# Tuning a minibinder against a phage tail assembly chaperone

The target was a phage tail assembly chaperone (TAC) from Clostridium gasigenes, possibly just one domain of the protein.

Target sequence: MKYTEFKVGEKEYKLKLGAAETISVEKKLGANLLNMFIKAGKDELPKLGDILIVLHGAMQKYTHGTTLANVYDLYDEYIDNDGSYMDLISVLTEVLQDSGFFKKVEEAPQEIEAVDVEVREV

The starting design was a 93-residue minibinder: HLPPGVDLEVIIIFDGNSLIAKFFDKNGNEVDEPSEDQIELFLYGLLLLRELLKLKPEERKPKPRRVPLPAGTRRVRIIFADGVVRTFVYPPR

Predicted structure:
């Protein structure tokens, strides 16, 4: 499984970032791909323009000739078909994982009830 | 203020339209510039959030478990707009 599926209404696209696509995206962003997510971690959502640059790059391997303007239109269609900005961010996170930017978790996380434990000494 | 064993925490606050992530070091202090490990944990949190958003109404909230927290445990908390907090731990590497 080396690609992520991206569904927009009834259409499906395959997403993957290879080396060439990654280099192109990072040039457009002016930073490495993980830096976009650092901004989200600092109480700033990534700019839509940056997200769509990543999506555009992720489409190139399997959807040849797609322009950034086409991706803007695709995003609008995605929103019109029950997509969301946050869902797109999570899709692109899967793309990064499947493309080798960070390793998969080998064990499922365990849910715990830690709220009362860390609030105070009880 | 992280429990013993938890070396890293990311808190994701999600209200349907926005996402805020906060990063905490081993001492429980919020940091402005997350490490690569904290960024990785955040990315795991985003994937977890995606899975949580797929859950159907008939799917019950998982029962929390008593889980050992050995040194190096990584923790993610997701806070939803309705005030629900879901807390997850990943084992040490």
């Amino acid at each position: 499984m080396k690609y992520t599926e991206f569904k927009v209404g009834e259409k499906e696209y395959k997403l993957k970032l290879g080396a060439a696509e990654t280099i192109s995206v990072e040039k457009k962003l002016g930073a490495n791909l993980l830096n976009m997510f650092i901004k989200a971690g600092k109480d700033e959502l990534p700019k839509l323009g940056d997200i769509l640059i990543v999506l555009h790059g992720a489409m190139q391997k399997y959807t040849h000739g797609t322009t950034l303007a086409n991706v803007y239109d695709l995003y609008d269609e995605y929103i019109d078909n029950d997509g969301s900005y946050m869902d797109l961010i999570s899709v692109l996170t899967e793309v990064l994982q499947d493309s080798g930017f960070f390793k998969k978790v080998e064990e499922a996380p365990q849910e715990i009830e830690a709220v009362d434990v860390e609030v105070r000494e009880v | 203020h992280l429990p013993p064993g938890v070396d890293l925490e990311v808190i994701i606050i999600f209200d349907g339209n926005s996402l805020i992530a906060k990063f905490f070091d081993k001492n429980g202090n919020e940091v402005d510039e997350p490490s690569e490990d904290q960024i990785e944990l955040f990315l795991y949190g985003l994937l977890l959030l995606r899975e949580l958003l797929k859950l159907k109404p008939e799917e019950r909230k998982p029962k929390p478990r008593r889980v050992p927290l050995p040194a190096g445990t990584r923790r993610v908390r997701i806070i939803f707009a309705d005030g629900v907090v879901r807390t997850f731990v990943y084992p040490p590497r």

The site spanned the target's helical surface around F37 and M86–E94, the neighboring I38–P46 loop, and an extended stretch from F102 onward. All structures and outcomes here came from computer prediction, with nothing measured.

## 1. P34G and Y90W

Against the starting design, P34G with Y90W was predicted to give a poorer binder. The binder's loop proline had rested on target I38, and glycine found no steady partner. On strand 4, tryptophan kept tyrosine's contact with target P109 but lost V105. Either loss could have mattered.

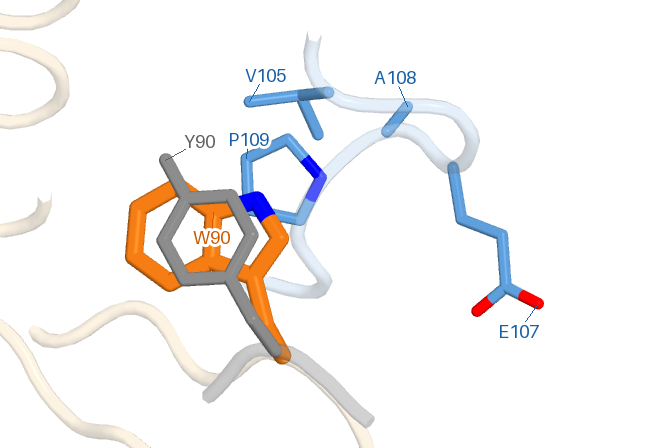
Y90W near target V105 and P109, with the old side chain gray, the new one orange and target residues blue. Each close-up shows one of several predicted models, with close polar atoms joined by dashes; the discussion ignores those that don't recur across predictions.

## 2. T87L and V89I

Introducing T87L and V89I left predicted affinity about unchanged. Both strand 4 positions kept their backbone hydrogen bonds, to target I112 and Q110 respectively, while adding packing against target A114 and Q110. Such strand pairing relies on the main chain, which may explain the tolerance.

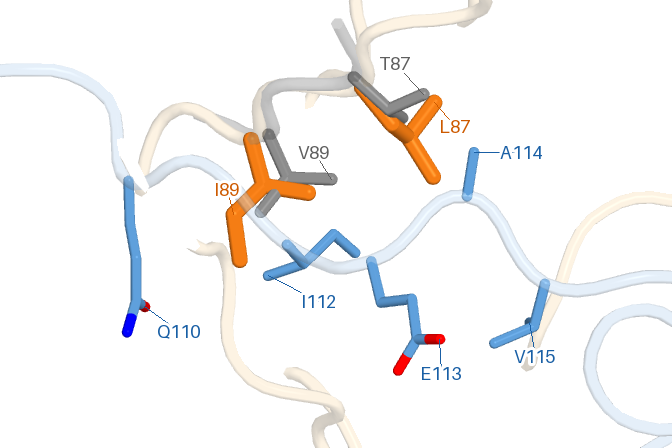
T87L and V89I beside target Q110, I112 and A114.

## 3. P3I and F42G

The effect of P3I with F42G was computed to be favorable, and both were kept. The new loop isoleucine had no steady contact. On helix 1, phenylalanine had packed against target F37 and A40, whereas glycine only grazed I38. Meanwhile, binder A21 and F23 gained packing on target I38, so removing the ring may have let that loop settle against strand 2.

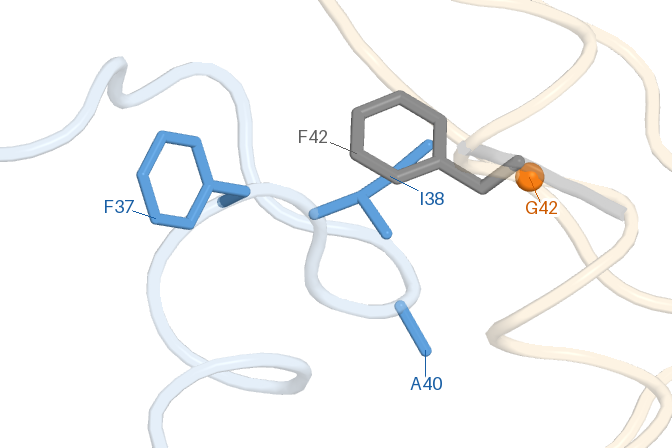
F42G near target F37, I38 and A40.

## 4. L19Y and R65K

L19Y with R65K put the binder roughly on par with the best design so far in the model. On strand 2, tyrosine replaced glancing contacts with a hydrogen bond to target F37's backbone and packing on L45 and M86. Loop position 65 kept its backbone bond to target E111 but lost the one to E113, possibly offsetting that gain. Neither mutation was kept.

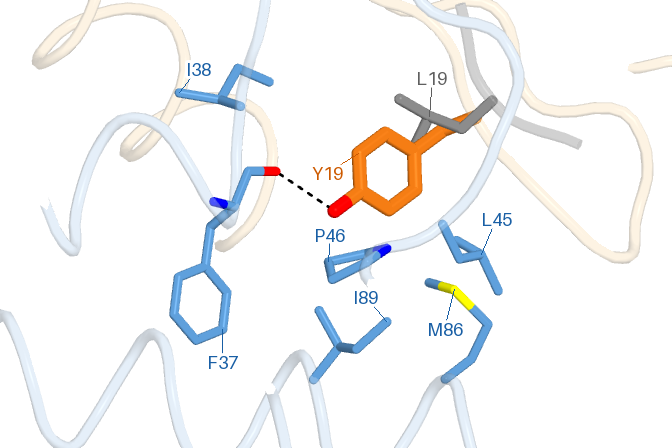
L19Y among target F37, L45 and M86.

## 5. R66N and V67L

Given R66N and V67L, the binder was expected to bind about as before. Asparagine gave up arginine's salt bridge with target E113, while leucine firmed up a faint contact with target Q110 and I112. These loop changes may have cancelled, or both mattered little.

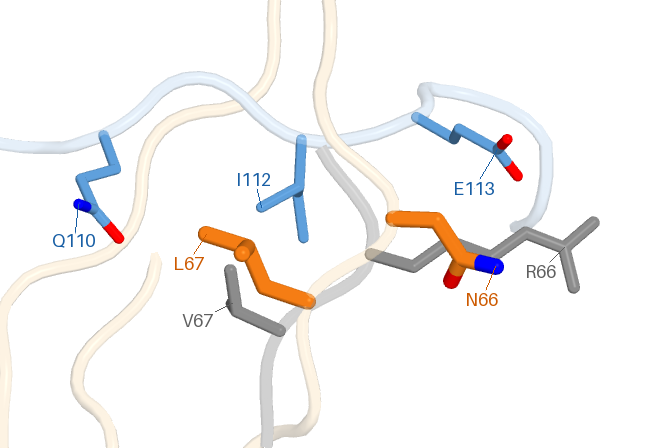
R66N and V67L alongside target Q110, I112 and E113.

## 6. I3P and P64N

For the I3P and P64N variant, predicted affinity held roughly steady. Neither residue at binder position 3 had a steady contact. Loop residue P64 had packed on target I112 and E113, and asparagine merely brushed E113, suggesting that this packing was dispensable.

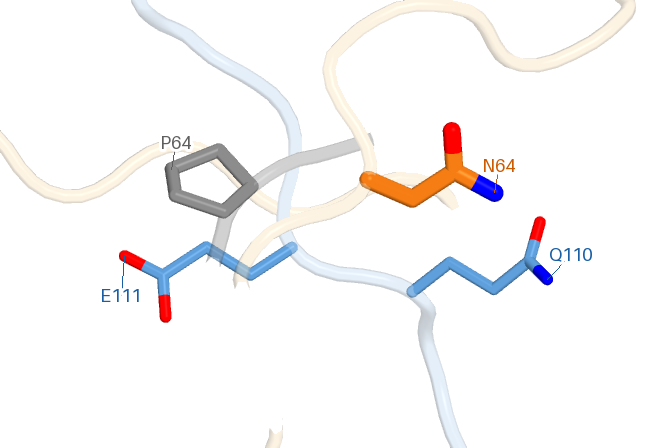
P64N near target Q110 and E111, with the old binder laid onto the new pose.

## 7. H1Q and L48S

H1Q with L48S was predicted to make a poorer binder. The terminal glutamine only skimmed target E118, and helix position 48 lightly touched target P109 both before and after. Binder R77 lost its salt bridge to target D116, but that also happened harmlessly in steps 5 and 6. The contacts did not explain the decline.

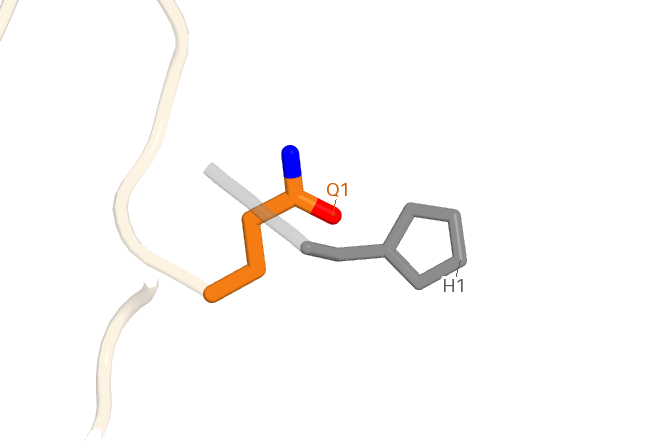
H1Q, with the old binder laid onto the new pose and no target residue close enough to draw.

## 8. D32M and R50H

Introducing D32M and R50H increased predicted affinity, and both were carried forward. Loop position 32 stayed in faint contact with target A40. On helix 1, arginine's salt bridges to target D87 and E94 gave way to histidine's hydrogen bonds with D87 and S90. A compact polar group may suit this helical surface, though removing a negative charge at binder position 32 could also have helped.

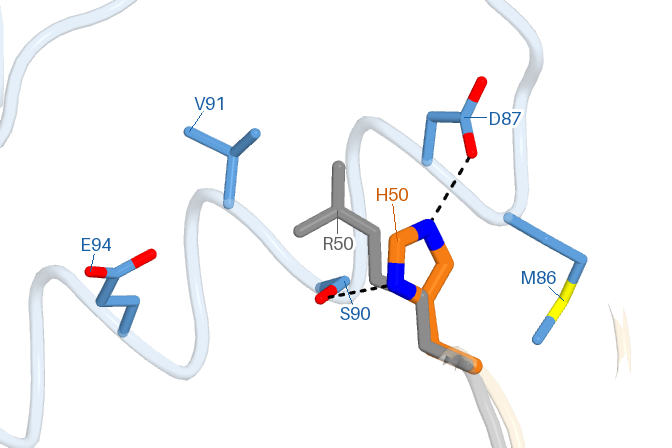
R50H facing target D87, S90 and E94.

## 9. L19Y and I20L

L19Y with I20L had a favorable computed effect, giving a new best design so far. Leucine 19 had packed only on target L45. Tyrosine added target I38, M86 and I89 and hydrogen-bonded to F37's backbone, a natural job for a greasy ring with a polar tip. Binder position 20 went from grazing the target loop to packing on G41, K42 and D43. Both the partner mutation and the background differed from step 4, so the credit could not be assigned.

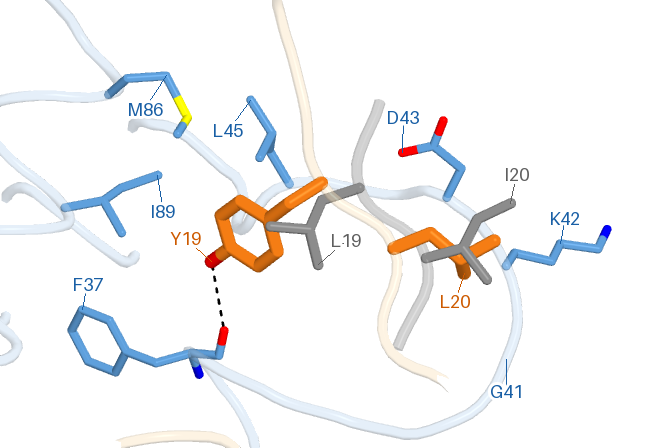
L19Y and I20L against target F37, G41–D43, L45, M86 and I89.

## 10. V6I and L46E

V6I with L46E left the modelled binder about level with the best design so far. Loop position 6 had no steady contact either way. On helix 1, leucine had only brushed target F37, I89 and T93, while glutamate hydrogen-bonded to T93. That bond may have just repaid the cost of moving a charge away from water.

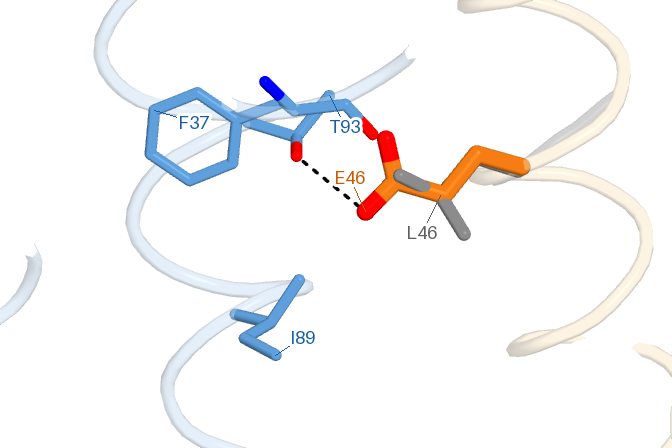
L46E near target F37, I89 and T93.

## 11. P62T and Y90K

Given P62T and Y90K, the binder was expected to bind worse. Loop position 62 traded a light touch on target E111 for packing on E113. Lysine still reached target V105 and P109, but its flexible chain may cover them less well than tyrosine's ring. Both replacements of binder Y90 had now fared worse, although neither was tested alone.

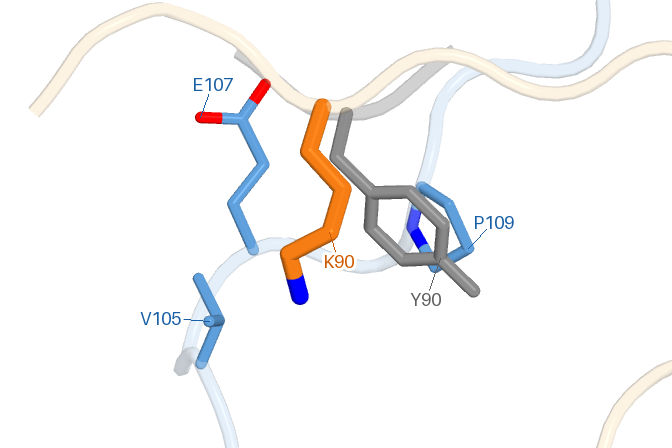
Y90K beside target V105, E107 and P109.

## 12. I3K and L43I

For the I3K and L43I variant, predicted affinity declined. Binder I3, by then resting on target E121, lost that contact as lysine. On helix 1, isoleucine touched the same target residues as leucine: L34, I38 and F102. Its branching near the backbone may have fitted less well, but the contacts did not settle the cause.

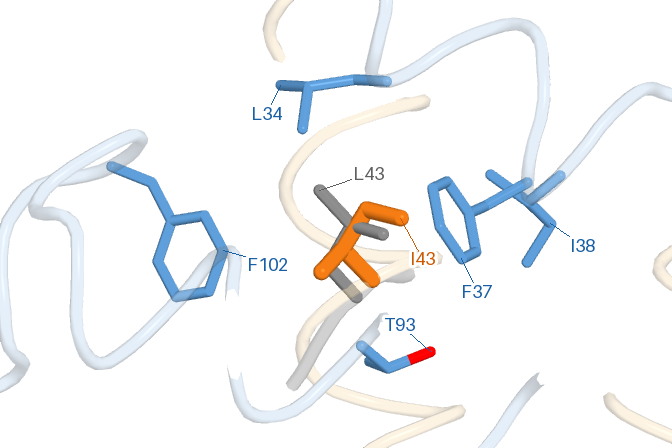
L43I among target L34, I38 and F102.

## 13. V6F and L43E

V6F with L43E was predicted to give a far poorer binder. Position 6 again had no steady partner. Glutamate kept target F102 but lost leucine's contacts with L34 and I38, and neighboring binder Y44 lost its hold on target F102 and K103. Placing a charge in this hydrophobic patch was the likeliest cause.

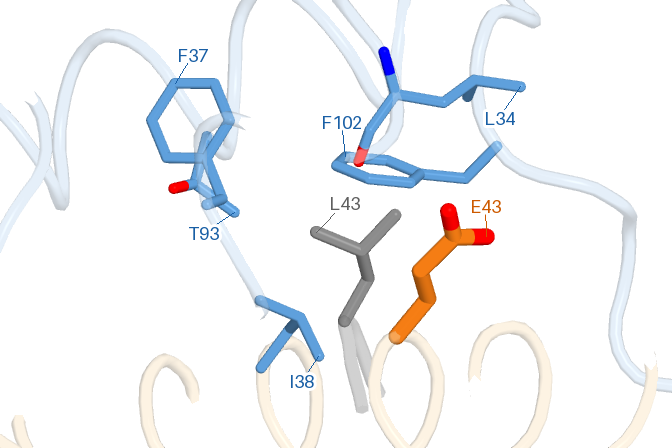
L43E facing target L34, I38 and F102.

## 14. P34Y

Introducing P34Y alone sharply decreased predicted affinity. The binder's proline had packed on target A40, but with tyrosine the model could not place the binder confidently, so no new contacts could be read. Glycine had also fared worse in step 1, suggesting that proline's compact, rigid ring helps shape this loop.

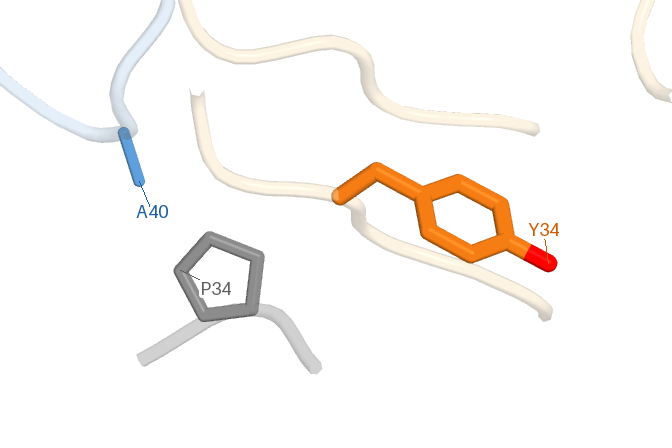
P34Y near target A40, with the variant laid onto the earlier design's pose.

## 15. F23A

The computed effect of F23A alone was favorable, and it was kept. This strand 2 phenylalanine had packed on target K39 and A40, whereas alanine only grazed A40. Nearby contacts shifted, with binder S18 reaching target Y85, Y19 reaching P46, and L20 reaching E44. Less bulk may have let the target loop sit more comfortably.

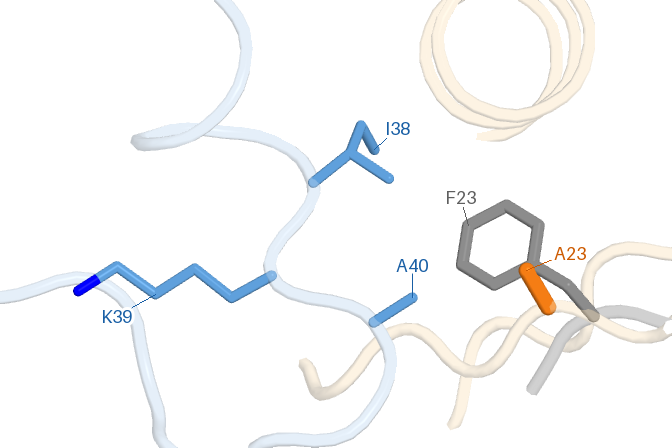
F23A beside target I38, K39 and A40.

## 16. Y44H and L52I

Y44H with L52I left predicted binding on par with the best design so far. On helix 1, histidine preserved tyrosine's packing on target F102 and V105 and its hydrogen bond to K103's backbone, and added K104. Either polar ring seemed able to do the job. Binder position 52 had no steady contact before or after.

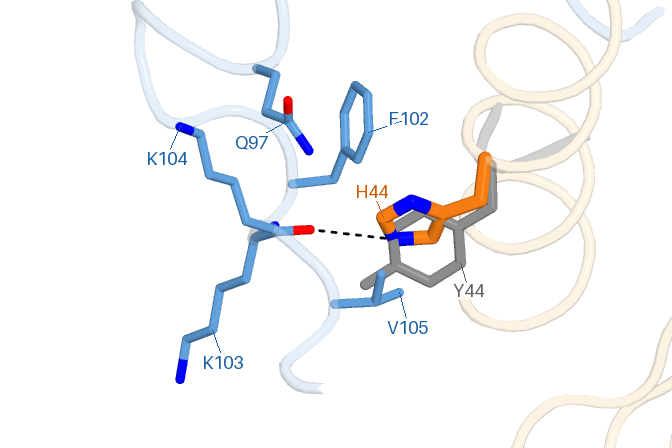
Y44H against target F102–V105.

## 17. L20I and E40Y

Given L20I and E40Y, the binder was expected to bind much the same. Isoleucine on strand 2 kept target D43 and L45 but lost E44. Tyrosine on helix 1 added target L34 to glutamate's contact with F102. The small loss and gain may have balanced, and neither mutation was kept.

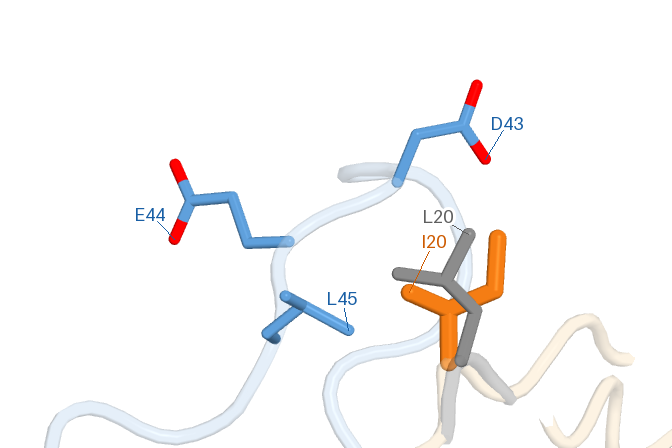
L20I beside target D43, E44 and L45.

## What this target wants

The best design overall came from step 15 and carried P3I, L19Y, I20L, F23A, D32M, F42G and R50H. It was predicted to bind far better than the start, with a confidently modelled interface.

Final sequence: HLIPGVDLEVIIIFDGNSYLAKAFDKNGNEVMEPSEDQIELGLYGLLLLHELLKLKPEERKPKPRRVPLPAGTRRVRIIFADGVVRTFVYPPR

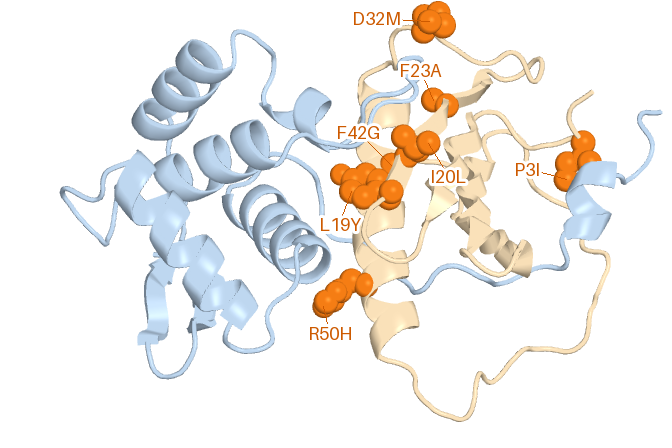
The final complex, with the target pale blue, the binder pale orange and side chains that differ from the start as orange spheres.

The predictions favored a hydrophobic center on binder helix 1, with L43 against target I38, T93 and F102, flanked by I39 and L47. Beside it, they favored a hydrogen-bonding ring at binder position 44, tyrosine or histidine, and the best design used histidine at 50 to reach target S90.

Around the target's I38–P46 loop, they favored proline at binder position 34 and small residues at 23 and, less certainly, 42. The best design also placed Y19 against target F37's backbone, M86 and I89, with an aliphatic side chain at 20. Along the target's extended stretch, the predictions supported backbone pairing through binder positions 87 and 89, with Y90 covering target V105 and P109.

They argued against charge at binder position 43, replacing binder P34 or Y90, and restoring bulk at 23. Extra contacts alone did not guarantee better predicted binding, and only P34Y and F23A were tested singly, so the other preferences remain inferences.